# Shaping a nanobody against a DUF7674 domain

A largely helical surface that mixes exposed hydrocarbon with charges of both signs poses a double problem: a binder must cover the nonpolar patches without stranding polar groups. The target here is a DUF7674 domain-containing protein from Sphingobacteriaceae, and the binder is a nanobody. All structures and outcomes below are computed, and none is measured.

Target sequence: METKVIKTIREWLPQVIHEQICDDYTALQSLAGYFLQHIHGDEDQQAMAIEAAQIVNILYLNGKLHDKNAIENEFLSIIANEETPKSLKKHLAFFPKELRQVYLKTIIEN

Starting nanobody: DVQLQESGGGLVQAGGSLRLSCAASGSISDLNLMGWWRQAPGKEREFVARITDAGITNLADSVKGRFTISIDSAENTLALQMNRLKPEDTAVYYCFAIRSGQYWGQGTQVTVSS

Here is the predicted structure of the unmutated complex.
Amino acid sequence: METKVIKTIREWLPQVIHEQICDDYTALQSLAGYFLQHIHGDEDQQAMAIEAAQIVNILYLNGKLHDKNAIENEFLSIIANEETPKSLKKHLAFFPKELRQVYLKTIIEN
Amino acid sequence: DVQLQESGGGLVQAGGSLRLSCAASGSISDLNLMGWWRQAPGKEREFVARITDAGITNLADSVKGRFTISIDSAENTLALQMNRLKPEDTAVYYCFAIRSGQYWGQGTQVTVSS
Repeated sequence: METKVIKTIREWLPQVIHEQICDDYTALQSLAGYFLQHIHGDEDQQAMAIEAAQIVNILYLNGKLHDKNAIENEFLSIIANEETPKSLKKHLAFFPKELRQVYLKTIIEN
Repeated sequence: DVQLQESGGGLVQAGGSLRLSCAASGSISDLNLMGWWRQAPGKEREFVARITDAGITNLADSVKGRFTISIDSAENTLALQMNRLKPEDTAVYYCFAIRSGQYWGQGTQVTVSS
């Protein structure tokens, strides 16, 4: 049975959900990799990263505590580990408004 | 829950201009992303333009330089200014928004005659 997280990601970005992905943690990790791959590219690639962040925001806003924790640990924390003070200023605008506060908290606590 | 309603469609000659508007039932400033998609007869729905709450815009290559997307906070509307229209721009144009989910308008017909 496909989870809501995997189903949502597959509907928007099917290329992120590979054959071996069968749980939410691995799906979110794959989406973080997709975000990182595209955030450093041109305008069209950055739009793809923005879309990934919008999907995560929908899942976050509609998720229970477990889902929110999974997103924080398996998506936001992975991206935050690659962040520098210079890149943060640029990248913060690519997150939806609700995720910006969560992302900043993730950076401070890491 | 967000309700979206398009307006401003119609018939225009090639080379002409139209301005589409999309009204939102709640405050448009609460939405994270808004945009426009279109669907021509017998074709799949295709992306036209989007704008985020931070003002970051992205337009399809086929409309870059001709179309402009903007938010009118005073009127609480999303706008699509369409200039130098071509017959291939003929389609139903749908307003689209994101916050806690995806929201779509009912569509407005744009017909560009040669």

Numbering is sequential along each chain rather than by an antibody scheme. Residues belong to the nanobody unless marked as the target's. Each trial modifies the current lead, initially the starting design, and is judged against it.

## Contacts across the three CDR loops

Trial 1 is L33G+N58F+F96Y. Leu33 in CDR1 rests against target Gln54, Asn58 in CDR2 hydrogen-bonds to target Asp44 beside Ala47, and Phe96 in CDR3 has no steady contact. The combination is predicted to be strongly deleterious, with no reliable bound arrangement. Glycine removes packing surface and phenylalanine cannot supply the hydrogen bond, so either could contribute.

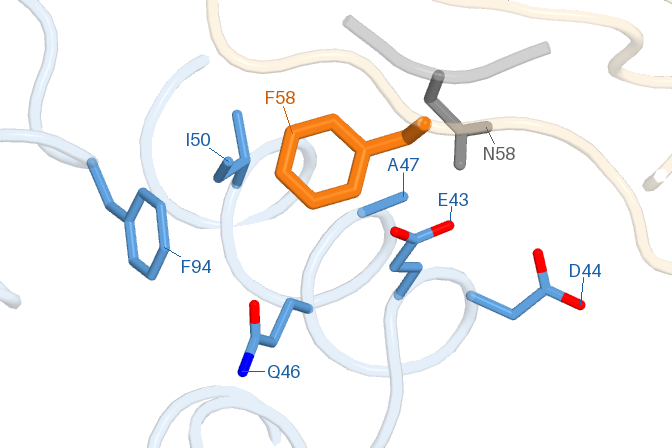
N58F near target Asp44 and Ala47, with the old side chain gray, the new one orange and target residues blue. Dashes in these pictures mark polar contacts in a single prediction; some don't hold up in repeat predictions, and the text doesn't count them.

Trial 2, S29Y+N32D+G101F, replaces Asn32, which lies against target Pro96 and hydrogen-bonds to Lys97 and Glu98. Ser29 and Gly101 only graze target Lys97 and Ile58, respectively. The set is predicted to be severely damaging, and the complex becomes uncertain. Aspartate loses the amide's hydrogen-bond donor and may repel target Glu98.

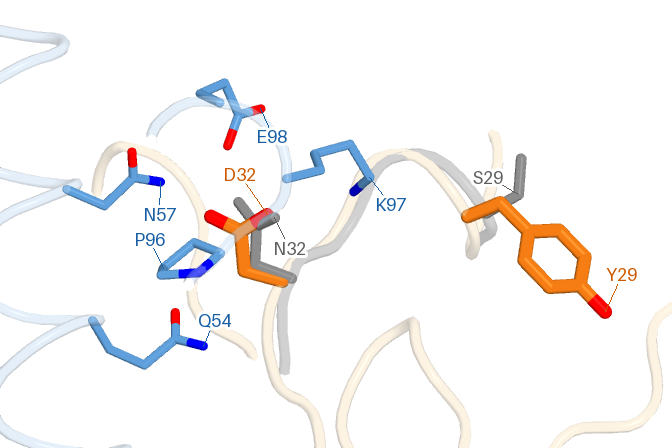
N32D and S29Y beside target Pro96, Lys97 and Glu98.

In trial 3, S29Y+S100R again enlarges Ser29 and changes CDR3's Ser100, whose backbone hydrogen-bonds to target Asn62. This pair is predicted to be highly deleterious. No dependable model emerges, and since arginine could keep that backbone bond, the earlier contacts leave the result unexplained.

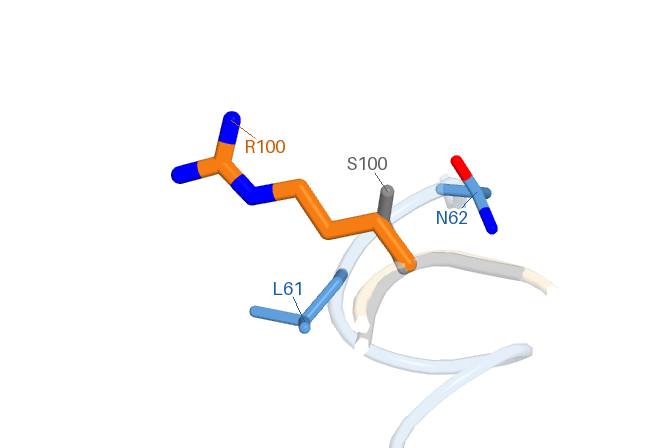
S100R beside target Leu61 and Asn62.

## CDR2 and the patch around target Phe94

Trial 4 is I56L+Q102R. Ile56 sits on target Ile50, Ala93 and Phe94, while Gln102 in CDR3 lies against target Trp12. The pair is predicted to be beneficial and becomes the current lead.

Leu56 keeps target Ala93 and Phe94, and Arg102 stays on Trp12. Asp53 trades its salt bridge with target Lys97 for a hydrogen bond to that residue's backbone, and Asn32 loses its own bond to that backbone. Leucine may fit the patch better, or arginine may interact favorably with the aromatic ring; the trial cannot separate them.

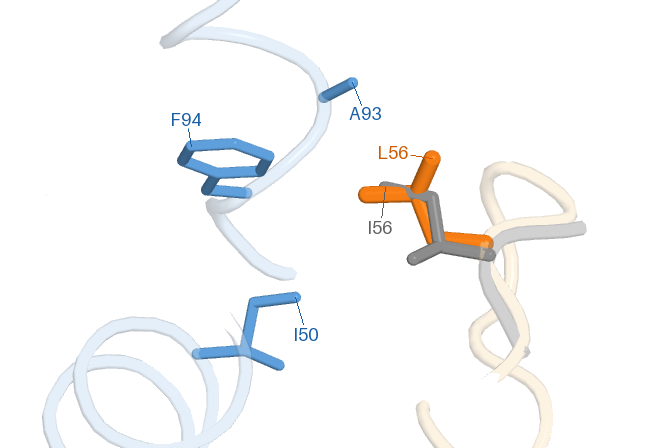
I56L against target Ile50, Ala93 and Phe94.

Trial 5, A54G+L56I, strips the methyl group that Ala54 places on target Ala93 and reverses the replacement facing Ala93 and Phe94. Together they are predicted to be strongly damaging. Ile56 regains target Ile50 and Asp53 its bridge to Lys97, but Gly54 hardly reaches the target and Asn58 loses its bond to target Asp44. Reduced packing and a looser CDR2 are plausible causes.

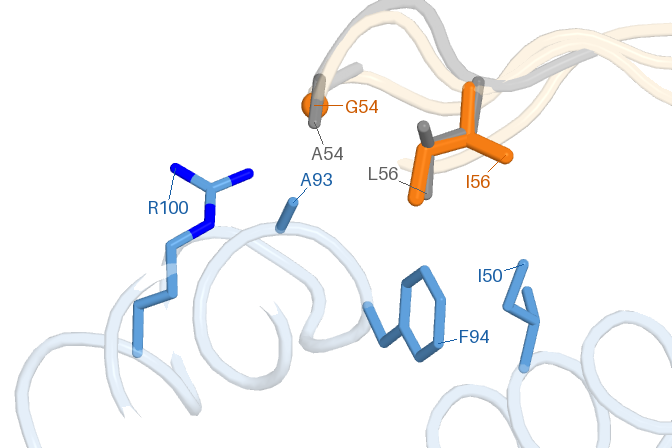
L56I and A54G near target Ala93, Phe94 and Arg100.

## The charged edge around target Lys97

Trial 6 tests S29R+R99Q. Ser29 skims target Lys97, and Arg99 in CDR3 forms a salt bridge with target Glu98 while lying near the like-charged Lys97. The result is predicted to be deleterious. Arg29 bonds to target Lys97 through the backbone, Gln99 makes only glancing contacts, and Asp53 loses its bond to the target backbone. Giving up the Glu98 partnership may outweigh any relief from repulsion.

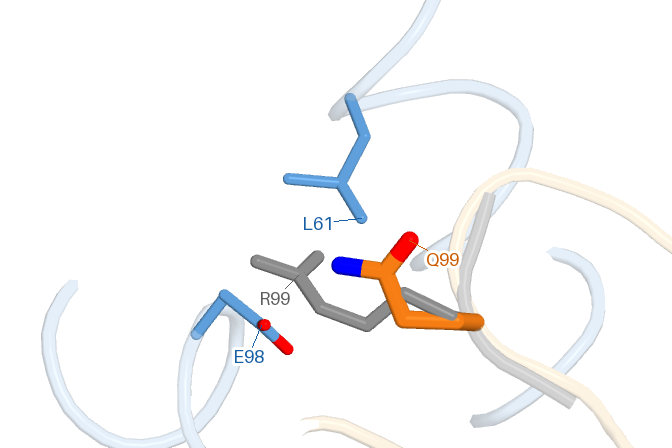
R99Q near target Leu61 and Glu98.

Trial 7, S29R+D30G, pairs the same arginine with glycine in place of Asp30, which has a backbone hydrogen bond to target Lys97. It is predicted to be damaging. Both new residues make backbone bonds to target Lys97, Asn32 recovers its bond to that lysine's backbone, and Asp53 reverts from backbone bond to salt bridge. Adding a positive charge and removing a negative one beside a lysine may offset the extra bonds.

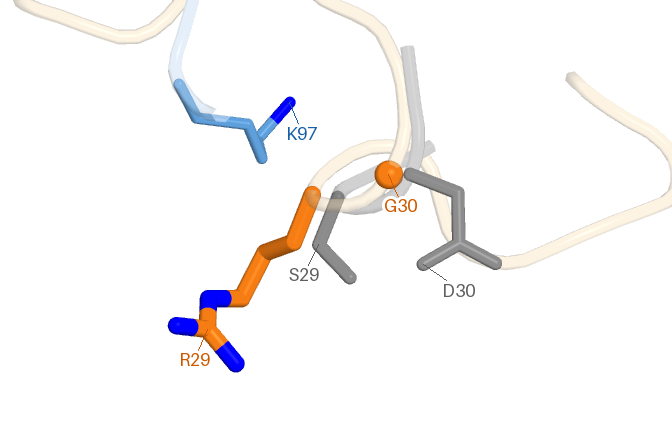
D30G and S29R beside target Lys97.

Trial 8 is L31K+N32R. Leu31 also makes a backbone bond to target Lys97, and Asn32 now hydrogen-bonds to target Asn57 and Glu98 while resting on Pro96. The two are predicted to be very deleterious, and the nanobody has no clear placement. Long cations may crowd a space suited to a compact amide and repel target Lys97.

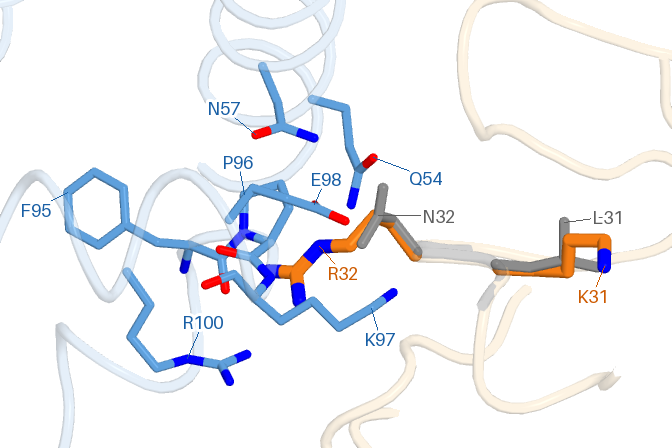
N32R and L31K near target Asn57, Pro96, Lys97 and Glu98.

Trial 9 combines D30A+L33I+D53E. Asp30 bonds to target Lys97 and Leu33 touches Gln54. Asp53 lies against target Lys97, hydrogen-bonds to its backbone and forms a salt bridge with target Arg100. The trio is predicted to be severely damaging and yields no trustworthy complex. Glutamate keeps the charge, but its extra methylene may misplace the carboxylate; the CDR1 replacements could also be responsible.

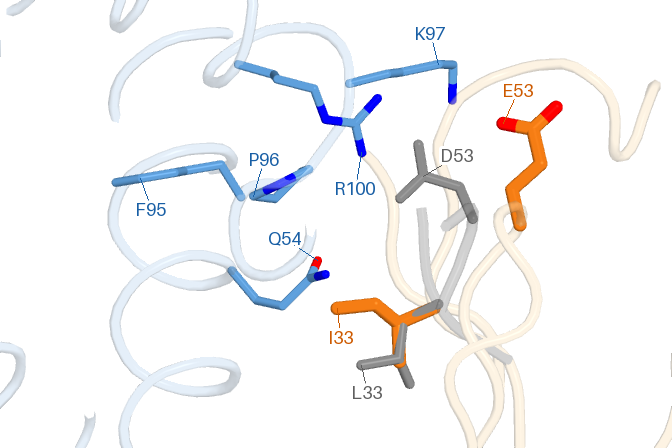
D53E and L33I near target Gln54, Lys97 and Arg100.

## The helix bearing target Gln54 and Leu61

Trial 10, L33M+T57I+R99H, changes Leu33 on target Gln54, Thr57 at the fringe of target Glu43, and Arg99, the partner of target Glu98. This set is predicted to be advantageous, and all three replacements enter the current lead.

Met33 and Ile57 keep their predecessors' contacts, although Asn58 loses its bond to target Asp44. His99 packs against target Leu61 and hydrogen-bonds to Glu98. Mostly uncharged, histidine may retain the polar partner without repelling target Lys97, while flexible methionine may settle more easily against the helix. Neither effect is isolated.

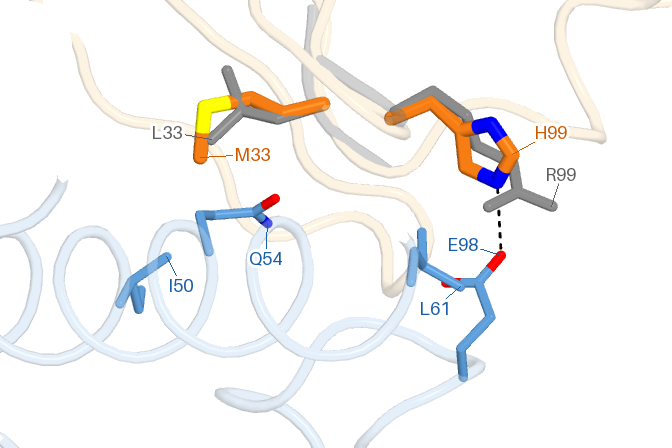
R99H and L33M near target Gln54, Leu61 and Glu98.

Trial 11 is S29I+N32L+I57L. Ser29 and Ile57 have marginal contacts, whereas Asn32 links target Asn57 and Glu98. It is predicted to be strongly deleterious, with the binding mode unresolved. Leucine resembles asparagine in size but would leave both polar partners without its hydrogen bonds.

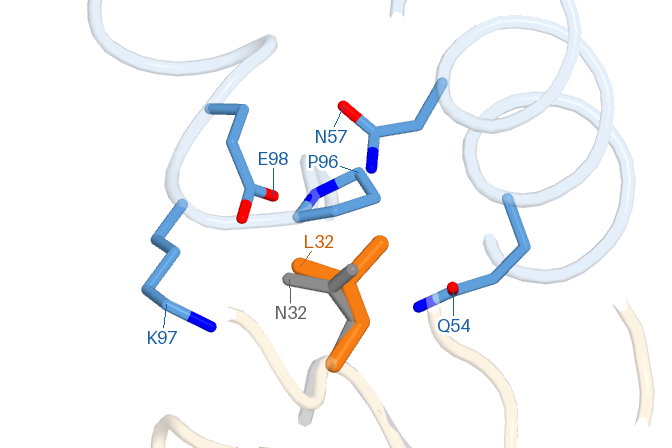
N32L among target Asn57, Pro96 and Glu98.

## The loop and helix around target Arg100

Trial 12, S29W+D53W, puts tryptophans at lightly engaged Ser29 and at Asp53, which holds target Lys97 and Arg100. These replacements are predicted to be highly damaging, and no convincing complex forms. Tryptophan cannot make the salt bridge, and its bulk may obstruct the approach.

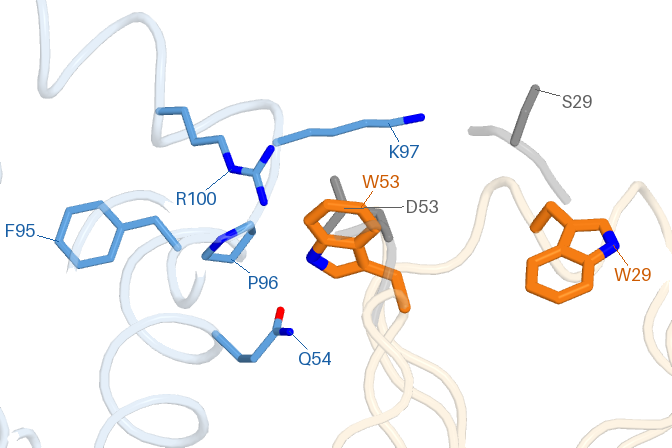
D53W and S29W near target Pro96, Lys97 and Arg100.

Trial 13 places smaller, polar residues at the same positions beside target Lys97 and Arg100: S29Q+D53S. This too is predicted to be severely deleterious, leaving the placement uncertain. Serine should not crowd the site, so lost charge or reach at position 53 is a likelier explanation, though Gln29 remains a possible contributor.

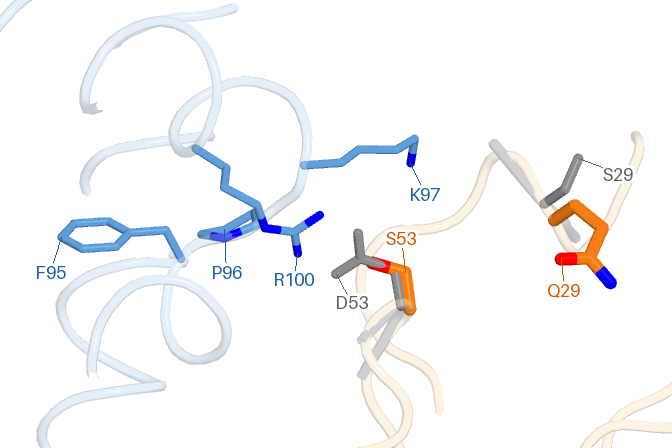
D53S and S29Q near target Lys97 and Arg100.

## The nonpolar patches under CDR2 and CDR3

Trial 14 is A54Y+I98Y+H99V. Ala54 touches target Ala93, Ile98 packs against target Trp12 and Ile58, and His99 contacts target Leu61 and Glu98. The combination is predicted to be very damaging and gives no reliable arrangement. The tyrosines may overfill spaces occupied by smaller aliphatic groups, and valine cannot hydrogen-bond through its side chain.

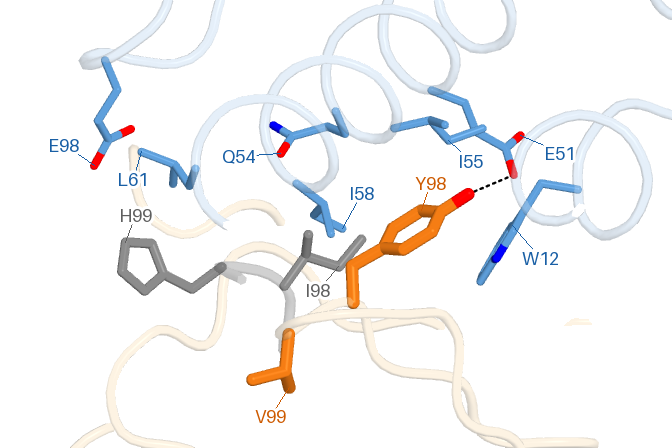
I98Y and H99V near target Trp12, Ile58, Leu61 and Glu98.

Trial 15, A54G+L56G, removes both side chains from the target's Ile50, Ala93 and Phe94 patch. The pair is predicted to be strongly deleterious, with no dependable docking. Two glycines probably leave the patch uncovered and make CDR2 more mobile.

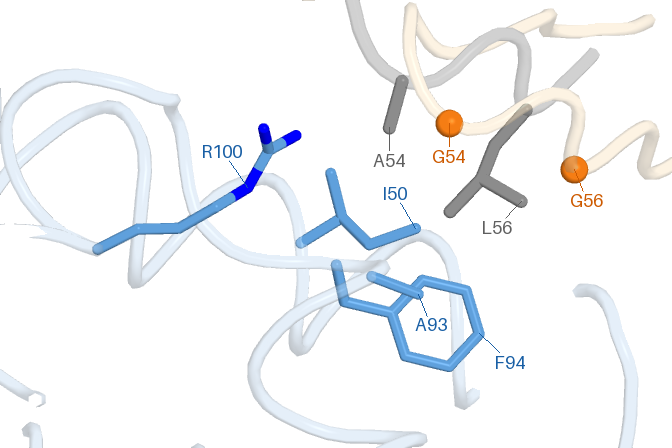
L56G and A54G over target Ile50, Ala93 and Phe94.

Trial 16 is S100F+G101K. Ser100 has its backbone bond to target Asn62, and Gly101 brushes target Ile58. The replacements are predicted to be beneficial, and the current lead takes both.

Phe100 keeps the backbone bond and covers target Leu61, which His99 now only grazes. Lys101 remains peripheral. An aromatic ring on exposed leucine is the likelier source of the gain, and would fit the poor showing of charged Arg100 in trial 3, though neither replacement is tested alone.

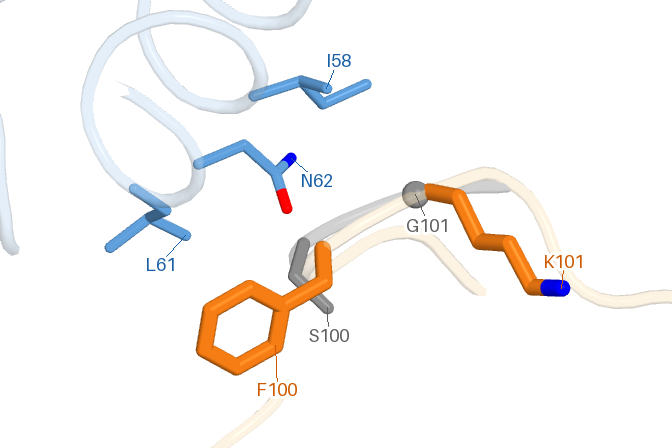
S100F and G101K beside target Ile58, Leu61 and Asn62.

## Aromatic side chains along the interface

Trial 17 tests T52Y+H99F. Thr52 just reaches target Ile50, and His99 now has only faint contacts with target Ile58, Leu61 and Glu98. The pair is predicted to be severely damaging, and the complex is poorly defined. Such light contacts explain little, although sparse contact need not mean room for a larger ring.

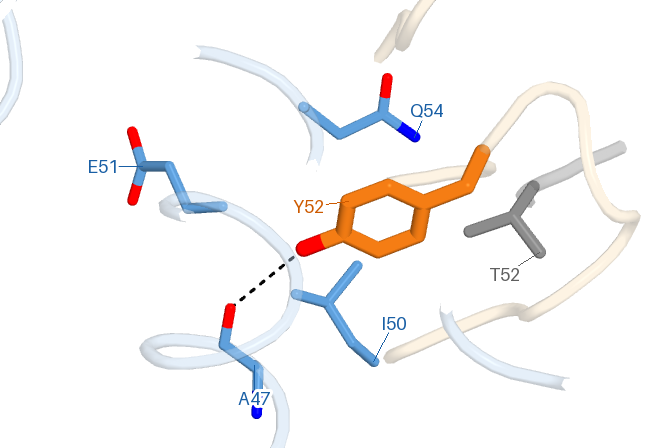
T52Y near target Ala47, Ile50 and Gln54.

Trial 18, D30Y+D53F, replaces the two aspartates that engage target Lys97, the second also paired with Arg100. It is predicted to be highly deleterious, without a credible bound model. Removing both negative charges probably leaves this basic stretch of the target poorly matched.

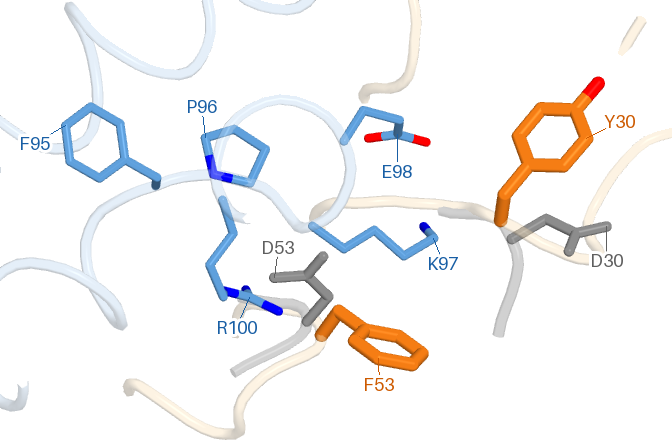
D53F and D30Y near target Pro96, Lys97 and Arg100.

Trial 19 is L31I+N32F+H99Y. Leu31 makes its backbone bond to target Lys97, Asn32 bonds to target Asn57 and Glu98, and His99 lies lightly alongside Glu98. The set is predicted to be strongly damaging, with no settled binding mode. Phenylalanine would erase the amide's hydrogen bonds, and the two rings may crowd target Glu98.

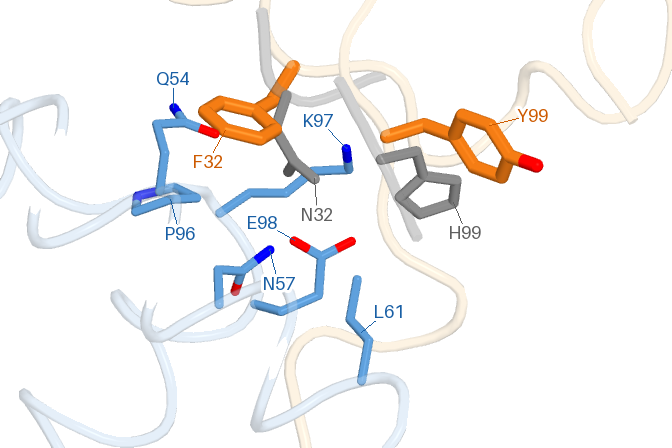
N32F and H99Y near target Asn57, Leu61, Pro96 and Glu98.

## The assembled interface

The best design is the lead from trial 16, carrying L33M+I56L+T57I+R99H+S100F+G101K+Q102R. It is predicted to be far better than the start, and its interface is modelled with confidence.

Final sequence: DVQLQESGGGLVQAGGSLRLSCAASGSISDLNMMGWWRQAPGKEREFVARITDAGLINLADSVKGRFTISIDSAENTLALQMNRLKPEDTAVYYCFAIHFKRYWGQGTQVTVSS

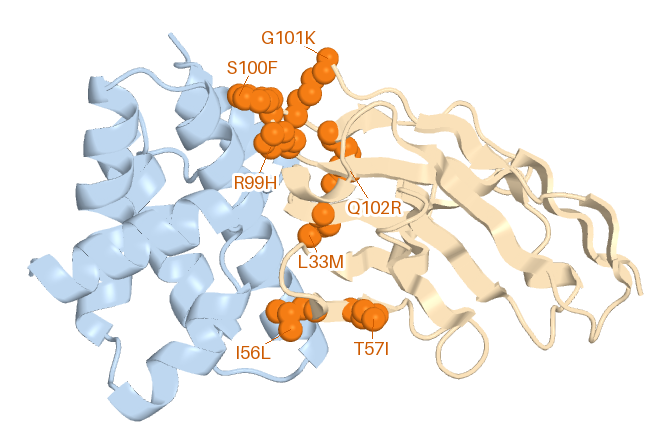
The whole final complex, with the target pale blue, the nanobody pale orange and side chains that differ from the start as orange spheres.

The predictions favor a compact polar core: Asn32 bonding to target Asn57 and Glu98, Asp53 engaging target Lys97 and Arg100, and the backbone of residues 29 to 31 holding target Lys97. Every variant that changes Asn32 or Asp53 fares far worse, although each also carries other replacements.

Around that core, they favor nonpolar side chains of fitting size: Met33 on target Gln54, Ala54 and Leu56 on the Ala93 and Phe94 patch, Ile98 on target Trp12 and Ile58, and Phe100 on target Leu61. Arg102 adds contact with target Trp12, framework Lys64 pairs with target Asp44, and histidine belongs to the best combination tried at position 99.

The computed results argue against glycine at packing positions, extra positive charge in CDR1 near target Lys97, and bulky rings in place of the short polar side chains that anchor the interface.